Interviewer: The starting design is a 75-residue minibinder against a bacterial four-helix bundle protein.

The target reads: MELVVAVYQATSKFPQNEQYGLTSQLRRAAVSVPANIAEGAARNGSKEFLHFLGIASGSLSELDTLIDLSRQLGYLENTEELNGKIDDVGGLVMGLASSIRRKL

The binder starts as: DDDDDDDDEEEEEDRDDEERFLRRAAKRAAKEGKVLRFLKRLVADDDDEELRRLVRRLKKFLAPFASAIKELLSQ

In silico complex, binder last:
Amino acid sequence: MELVVAVYQATSKFPQNEQYGLTSQLRRAAVSVPANIAEGAARNGSKEFLHFLGIASGSLSELDTLIDLSRQLGYLENTEELNGKIDDVGGLVMGLASSIRRKL
Amino acid sequence: DDDDDDDDEEEEEDRDDEERFLRRAAKRAAKEGKVLRFLKRLVADDDDEELRRLVRRLKKFLAPFASAIKELLSQ
């Protein structure tokens, strides 16, 4: 059960006029999280990994903001599950970064 | 700089941009072997149980990503 799939499913019912606006912004932010983590790890260096974890954290902050905006606009009714997924991944990213910083 | 032909091409360009973005993400996800080798090396020091737990969670988080992107591109 992935954050990306959950965001795509949640935005699938957004109005058509948001398809290249809010819908696209949410989906791109969601995809960027695992994409940046994977790229950082594939570069085979702890310093590079920390850098890409920071980028992923920025994408999570964007997701958090845009999910709240979508709820306020009435496009999403219950965001509890999405917020929980964002928090879980945020804790994972922060925990990894902290552990790696200790080993540098 | 050229604004004359933006109406219909703008929407088609947005659709193409989304597809290009997803293809780029799929390439980043396709490096699973390199990712797993790095994560294995990262936890080679067994003293850090929390890091090992976090790496297990990360593997689970990343594993379905490549498949999910391929599914999105096939639509």

How does it sit?

Designer: Every structure and effect described here is computed, not measured. The binder lays two helices against the bundle. Its first runs from target Y20 and R28 past an alanine-rich stretch to F49. Its second sets leucines and phenylalanines against target P34, I37, L92 and L96.

Interviewer: The first mutant combines E11→S and R28→K.

Designer: Predicted affinity rises, and this becomes the reference. Binder K28 still lies against target A35 and E39, but loses arginine's hydrogen bond to N36 and salt bridge with E39. Binder position 11 only grazes target Y20 either way. The contacts don't explain the gain, and neither swap can claim it alone.

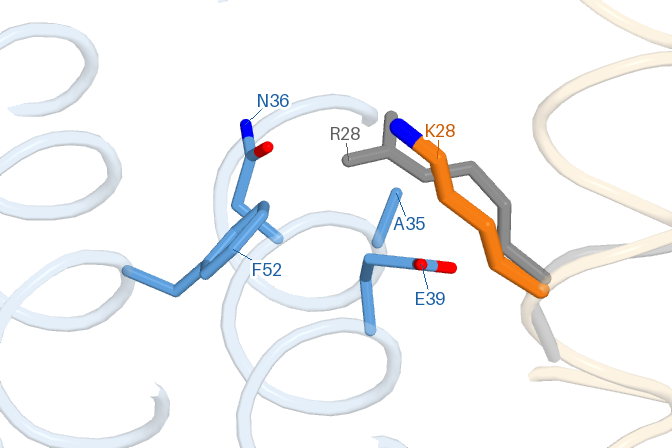
Binder R28→K near target A35, N36 and E39, with the old side chain gray, the new orange and target residues blue. The close-ups each come from a single predicted structure, whose polar contacts are dashed; the text follows the consensus of the predictions, so the two can differ.

Interviewer: What about E18→D with F21→M?

Designer: The pair badly underperforms in silico. Binder D18 loses glutamate's hydrogen bond to target S24 and salt bridge with R28. Binder M21 still meets target R28 and V31, though a flexible chain may cover them less well than a ring.

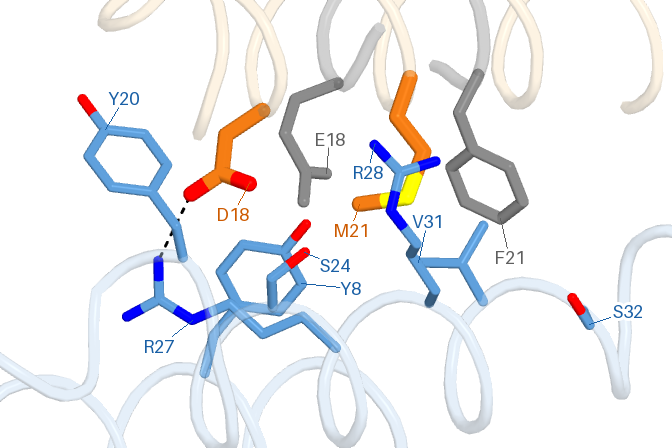
Binder E18→D and F21→M near target S24, R27, R28 and V31.

Interviewer: And F21→I with F65→K?

Designer: Predicted affinity falls sharply, and the binder cannot be placed reliably. Its F21 covered target R28 and V31, and its F65 covered M1, P34 and A35. Losing both rings and bringing a charge to a nonpolar patch could each contribute.

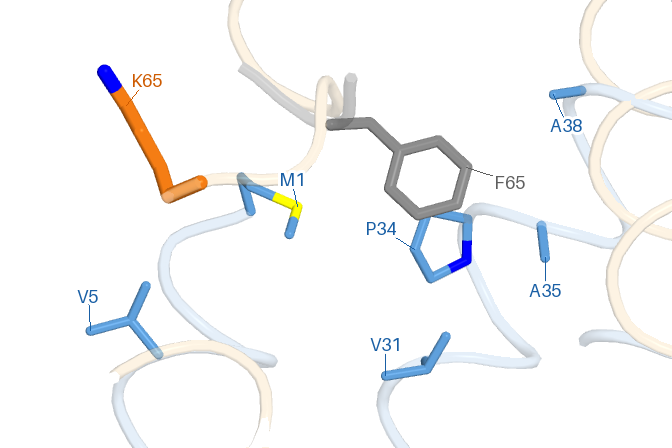
Binder F65→K near target M1, P34 and A35, overlaid on the reference pose.

Interviewer: How do L39→R and L54→I fare?

Designer: They are predicted to diminish binding greatly, leaving the arrangement uncertain. Binder L39 had no consistent target contact, while L54 nestled against target L92, G95 and L96. Isoleucine branches nearer the backbone and may fit poorly there, but the arginine could also be responsible.

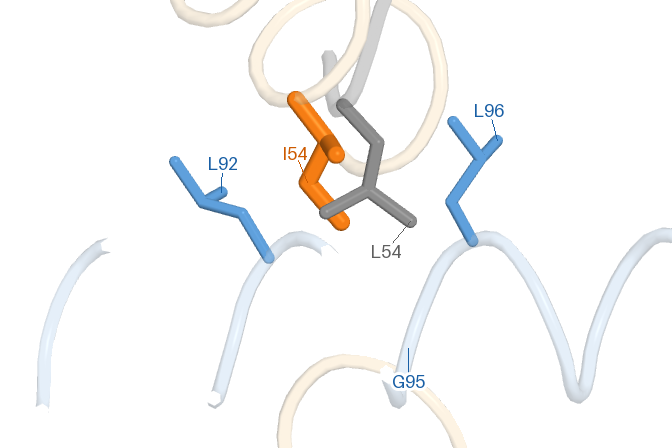
Binder L54→I near target L92, G95 and L96.

Interviewer: What does L62→R do?

Designer: Predicted affinity plunges, with no dependable binding position. Binder L62 rested on target P34 and I37, which offer arginine's charge no partner, so this spot probably needs a nonpolar side chain.

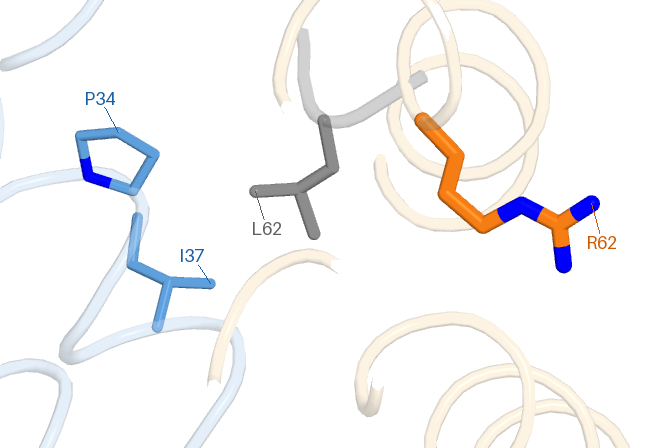
Binder L62→R near target P34 and I37, overlaid on the reference pose.

Interviewer: And E18→D by itself?

Designer: Predicted affinity holds steady, so the reference stays. This time binder D18 keeps the bonds to target S24 and R28. The shorter acid suffices, which suggests the earlier loss came from F21→M, alone or in combination.

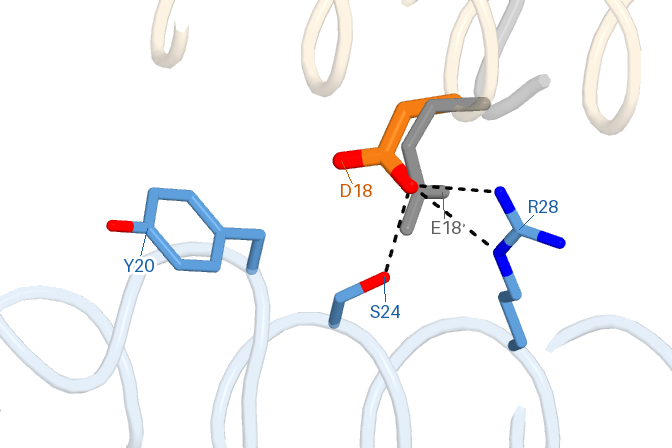
Binder E18→D near target Y20, S24 and R28.

Interviewer: What happens with V35→A?

Designer: It ties with the reference in silico and isn't kept. Valine touched target A38, A41 and A42, whereas alanine reaches only A41. Binder L39 now meets target F49, perhaps compensating.

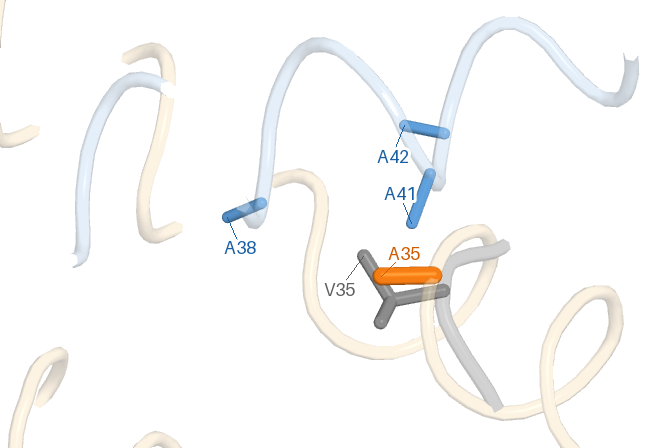
Binder V35→A near target A38, A41 and A42.

Interviewer: Suppose R15→Q comes with V35→I.

Designer: That mutant underperforms in silico. Binder I35 touches the same alanines as valine, but Q15 gives up arginine's contact with target Y20, and binder E18 trades its hydrogen bond from target S24 to Y8. Either swap could be the cause.

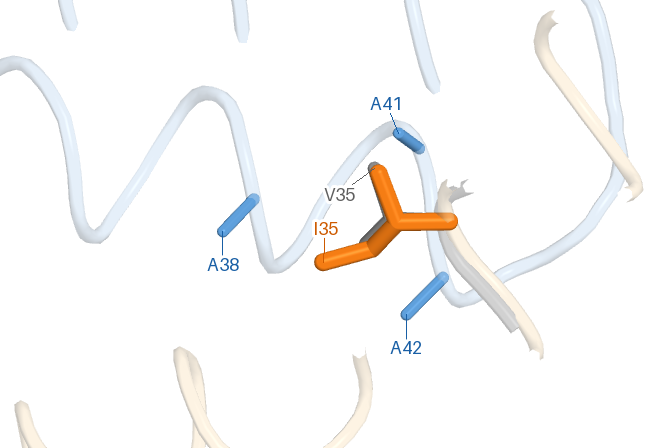
Binder V35→I near target A38, A41 and A42.

Interviewer: What about D14→F?

Designer: Predicted affinity is about level, and the reference stands. The ring extends the contact from target Y20 to Q19 and S24, but binder E18 loses its hydrogen bond to S24. More contact at this edge brings no evident gain.

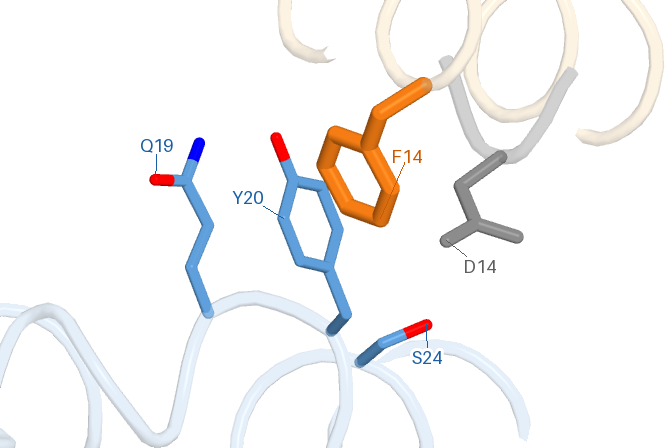
Binder D14→F near target Q19, Y20 and S24.

Interviewer: Next come D2→N and E32→G.

Designer: Together they are predicted to boost binding, making a new reference. Neither original residue held a steady target contact, and of the replacements only G32 brushes the target, at A38. Binder V35 and L39 now meet target F49, while contacts with target A42 disappear. Glycine may let the helix settle differently, though its share isn't isolated.

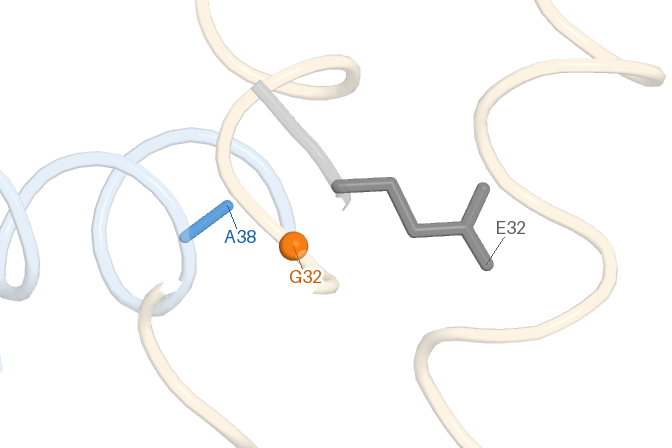
Binder E32→G near target A38.

Interviewer: How about K31→I with I69→F?

Designer: Predicted affinity drops steeply. Binder K31 formed a salt bridge with target E39, and isoleucine finds no lasting contact. Binder F69 keeps target V31 and adds Y8. The lost charge pair may matter, or the larger ring may disturb the fit.

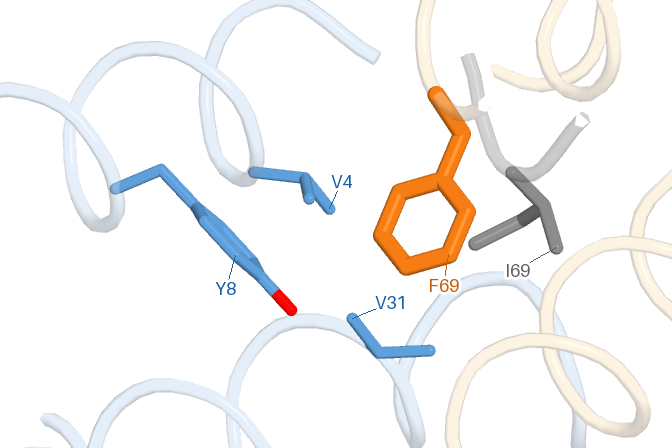
Binder I69→F near target V4, Y8 and V31.

Interviewer: And L42→M with I69→L?

Designer: The pair performs like the reference in silico and isn't adopted. Binder M42 keeps target K103 and adds I100, while L69 only skims target V31. Similar-sized nonpolar replacements seem tolerated, unless their effects cancel.

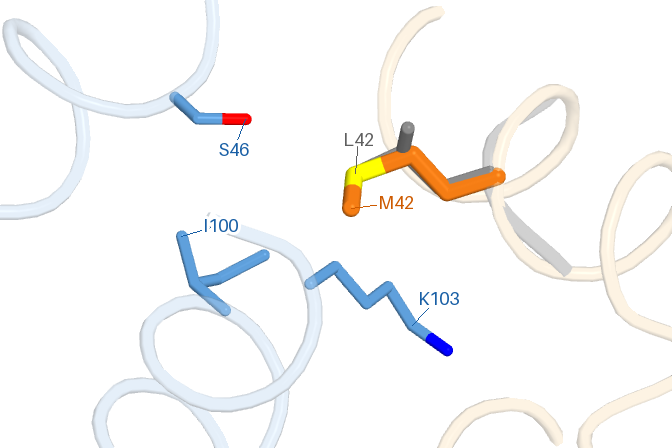
Binder L42→M near target S46, I100 and K103.

Interviewer: What do K31→E and L62→F give?

Designer: Predicted affinity collapses, and no trustworthy complex emerges. Binder E31 would put an acid beside target E39, and F62 may be too bulky where leucine met target P34. Their effects can't be separated.

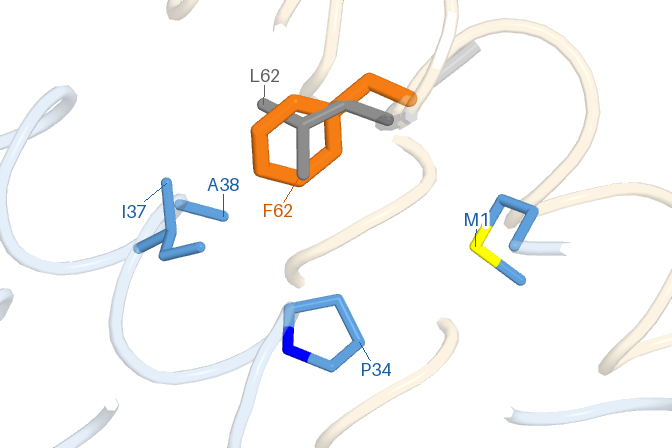
Binder L62→F near target P34, I37 and A38.

Interviewer: What about F61→I?

Designer: This single swap is predicted to diminish binding severely. Binder F61 spanned target V33, P34, I37, V89 and L92. Isoleucine retains only L92, and a new backbone hydrogen bond to target M1 doesn't compensate. The patch appears to need a broad ring.

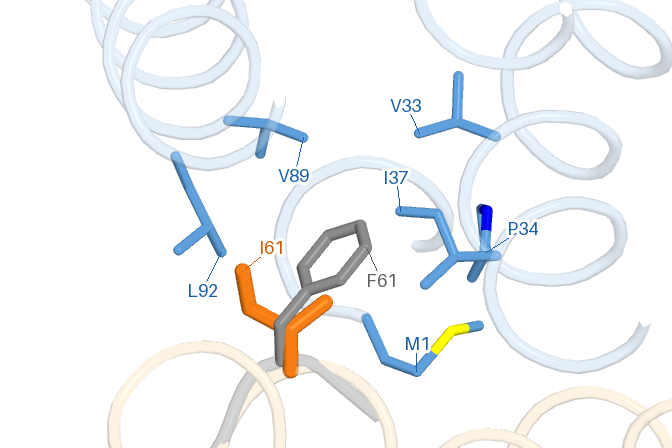
Binder F61→I near target V33, P34, I37, V89 and L92.

Interviewer: And D17→Q with L54→F?

Designer: They underperform heavily in silico, and the binder's placement becomes unreliable. Binder D17 bonded to target R28 through its backbone, which glutamine could also do. That casts suspicion on the fit of binder position 54 against target L92, G95 and L96, although neither swap there comes alone.

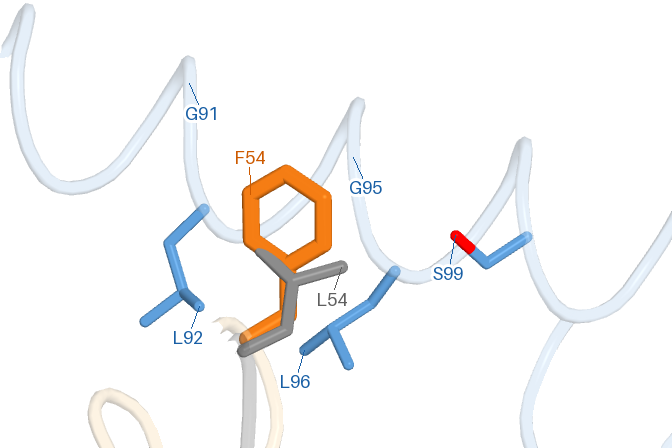
Binder L54→F near target L92, G95 and L96.

Interviewer: How does R41→K do with L72→D?

Designer: Predicted affinity falls a long way. Binder position 41 merely grazes target N44 before and after. Binder D72, however, loses leucine's contact with target Y8, and I69 leaves target V31. A charge replacing that nonpolar contact is the likelier cause.

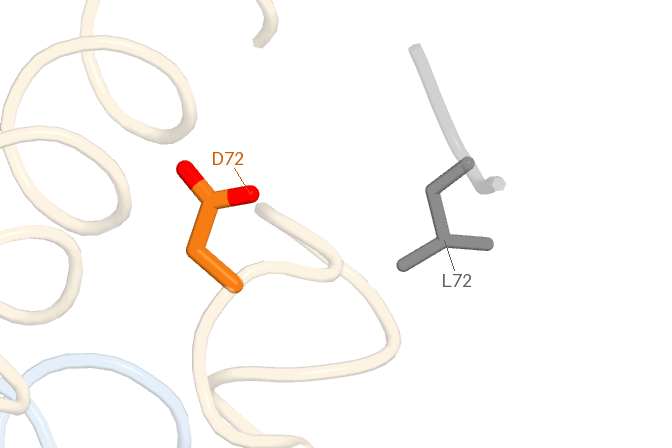
Binder L72→D, with the reference overlaid on the new pose and no target residue near enough to draw.

Interviewer: What does P64→S do?

Designer: It outperforms the reference in silico and replaces it. Proline had no stable target contact, while serine touches target M1. Binder K31, K34 and V35 also regain target A42, as V35 and L39 leave target F49. Serine restores a backbone NH, so it may relax the second helix.

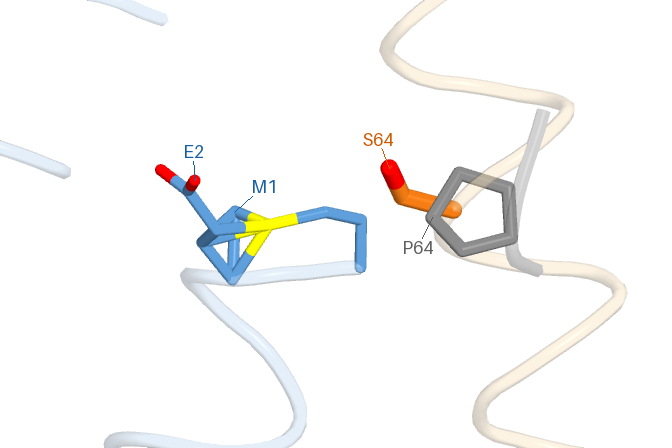
Binder P64→S near target M1 and E2.

Interviewer: And L42→S?

Designer: Predicted affinity falls dramatically. In this reference, binder L42 lies against target F49 and I100, but serine touches only K103, and the bridge from binder K31 to target E39 is lost. A small polar residue probably leaves that hydrophobic patch uncovered.

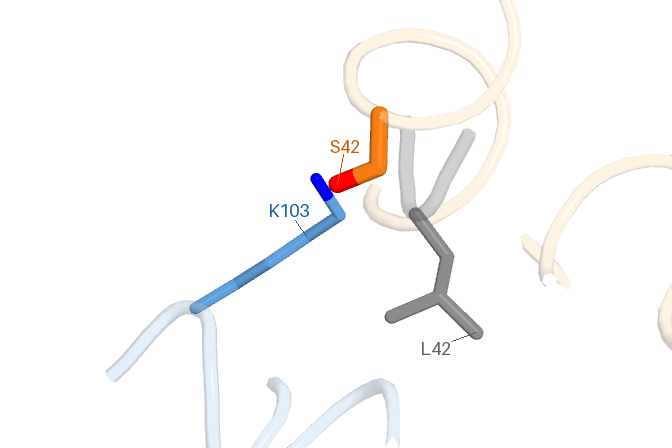
Binder L42→S near target K103, with the reference overlaid on the new pose.

Interviewer: Which design comes out best?

Designer: The one carrying D2→N, E11→S, R28→K, E32→G and P64→S. It far outperforms the start in silico, with a confidently modelled interface.

Its sequence is: DNDDDDDDEESEEDRDDEERFLRRAAKKAAKGGKVLRFLKRLVADDDDEELRRLVRRLKKFLASFASAIKELLSQ

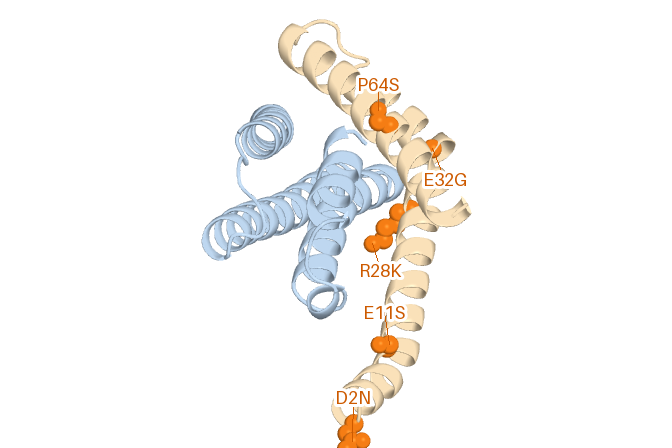
The final complex, with the target pale blue, the binder pale orange and changed side chains as orange spheres.

Interviewer: So what does this target want from a binder?

Designer: The predictions favor well-fitted hydrophobic side chains. Single swaps give the clearest evidence: a ring at binder 61 over target V33, P34, V89 and L92, leucine at 62 against P34 and I37, and leucine at 42 against F49 and I100, where methionine also seems acceptable.

Paired swaps suggest keeping binder F21, L54, F65 and L72, along with K31 opposite target E39. Either acid serves at binder 18 beside target R28, and valine or alanine at 35. The gains come from swaps outside the hydrophobic core, including serine for proline at binder 64. The predictions disfavor shrinking the rings or putting charged or small polar residues on the nonpolar patches.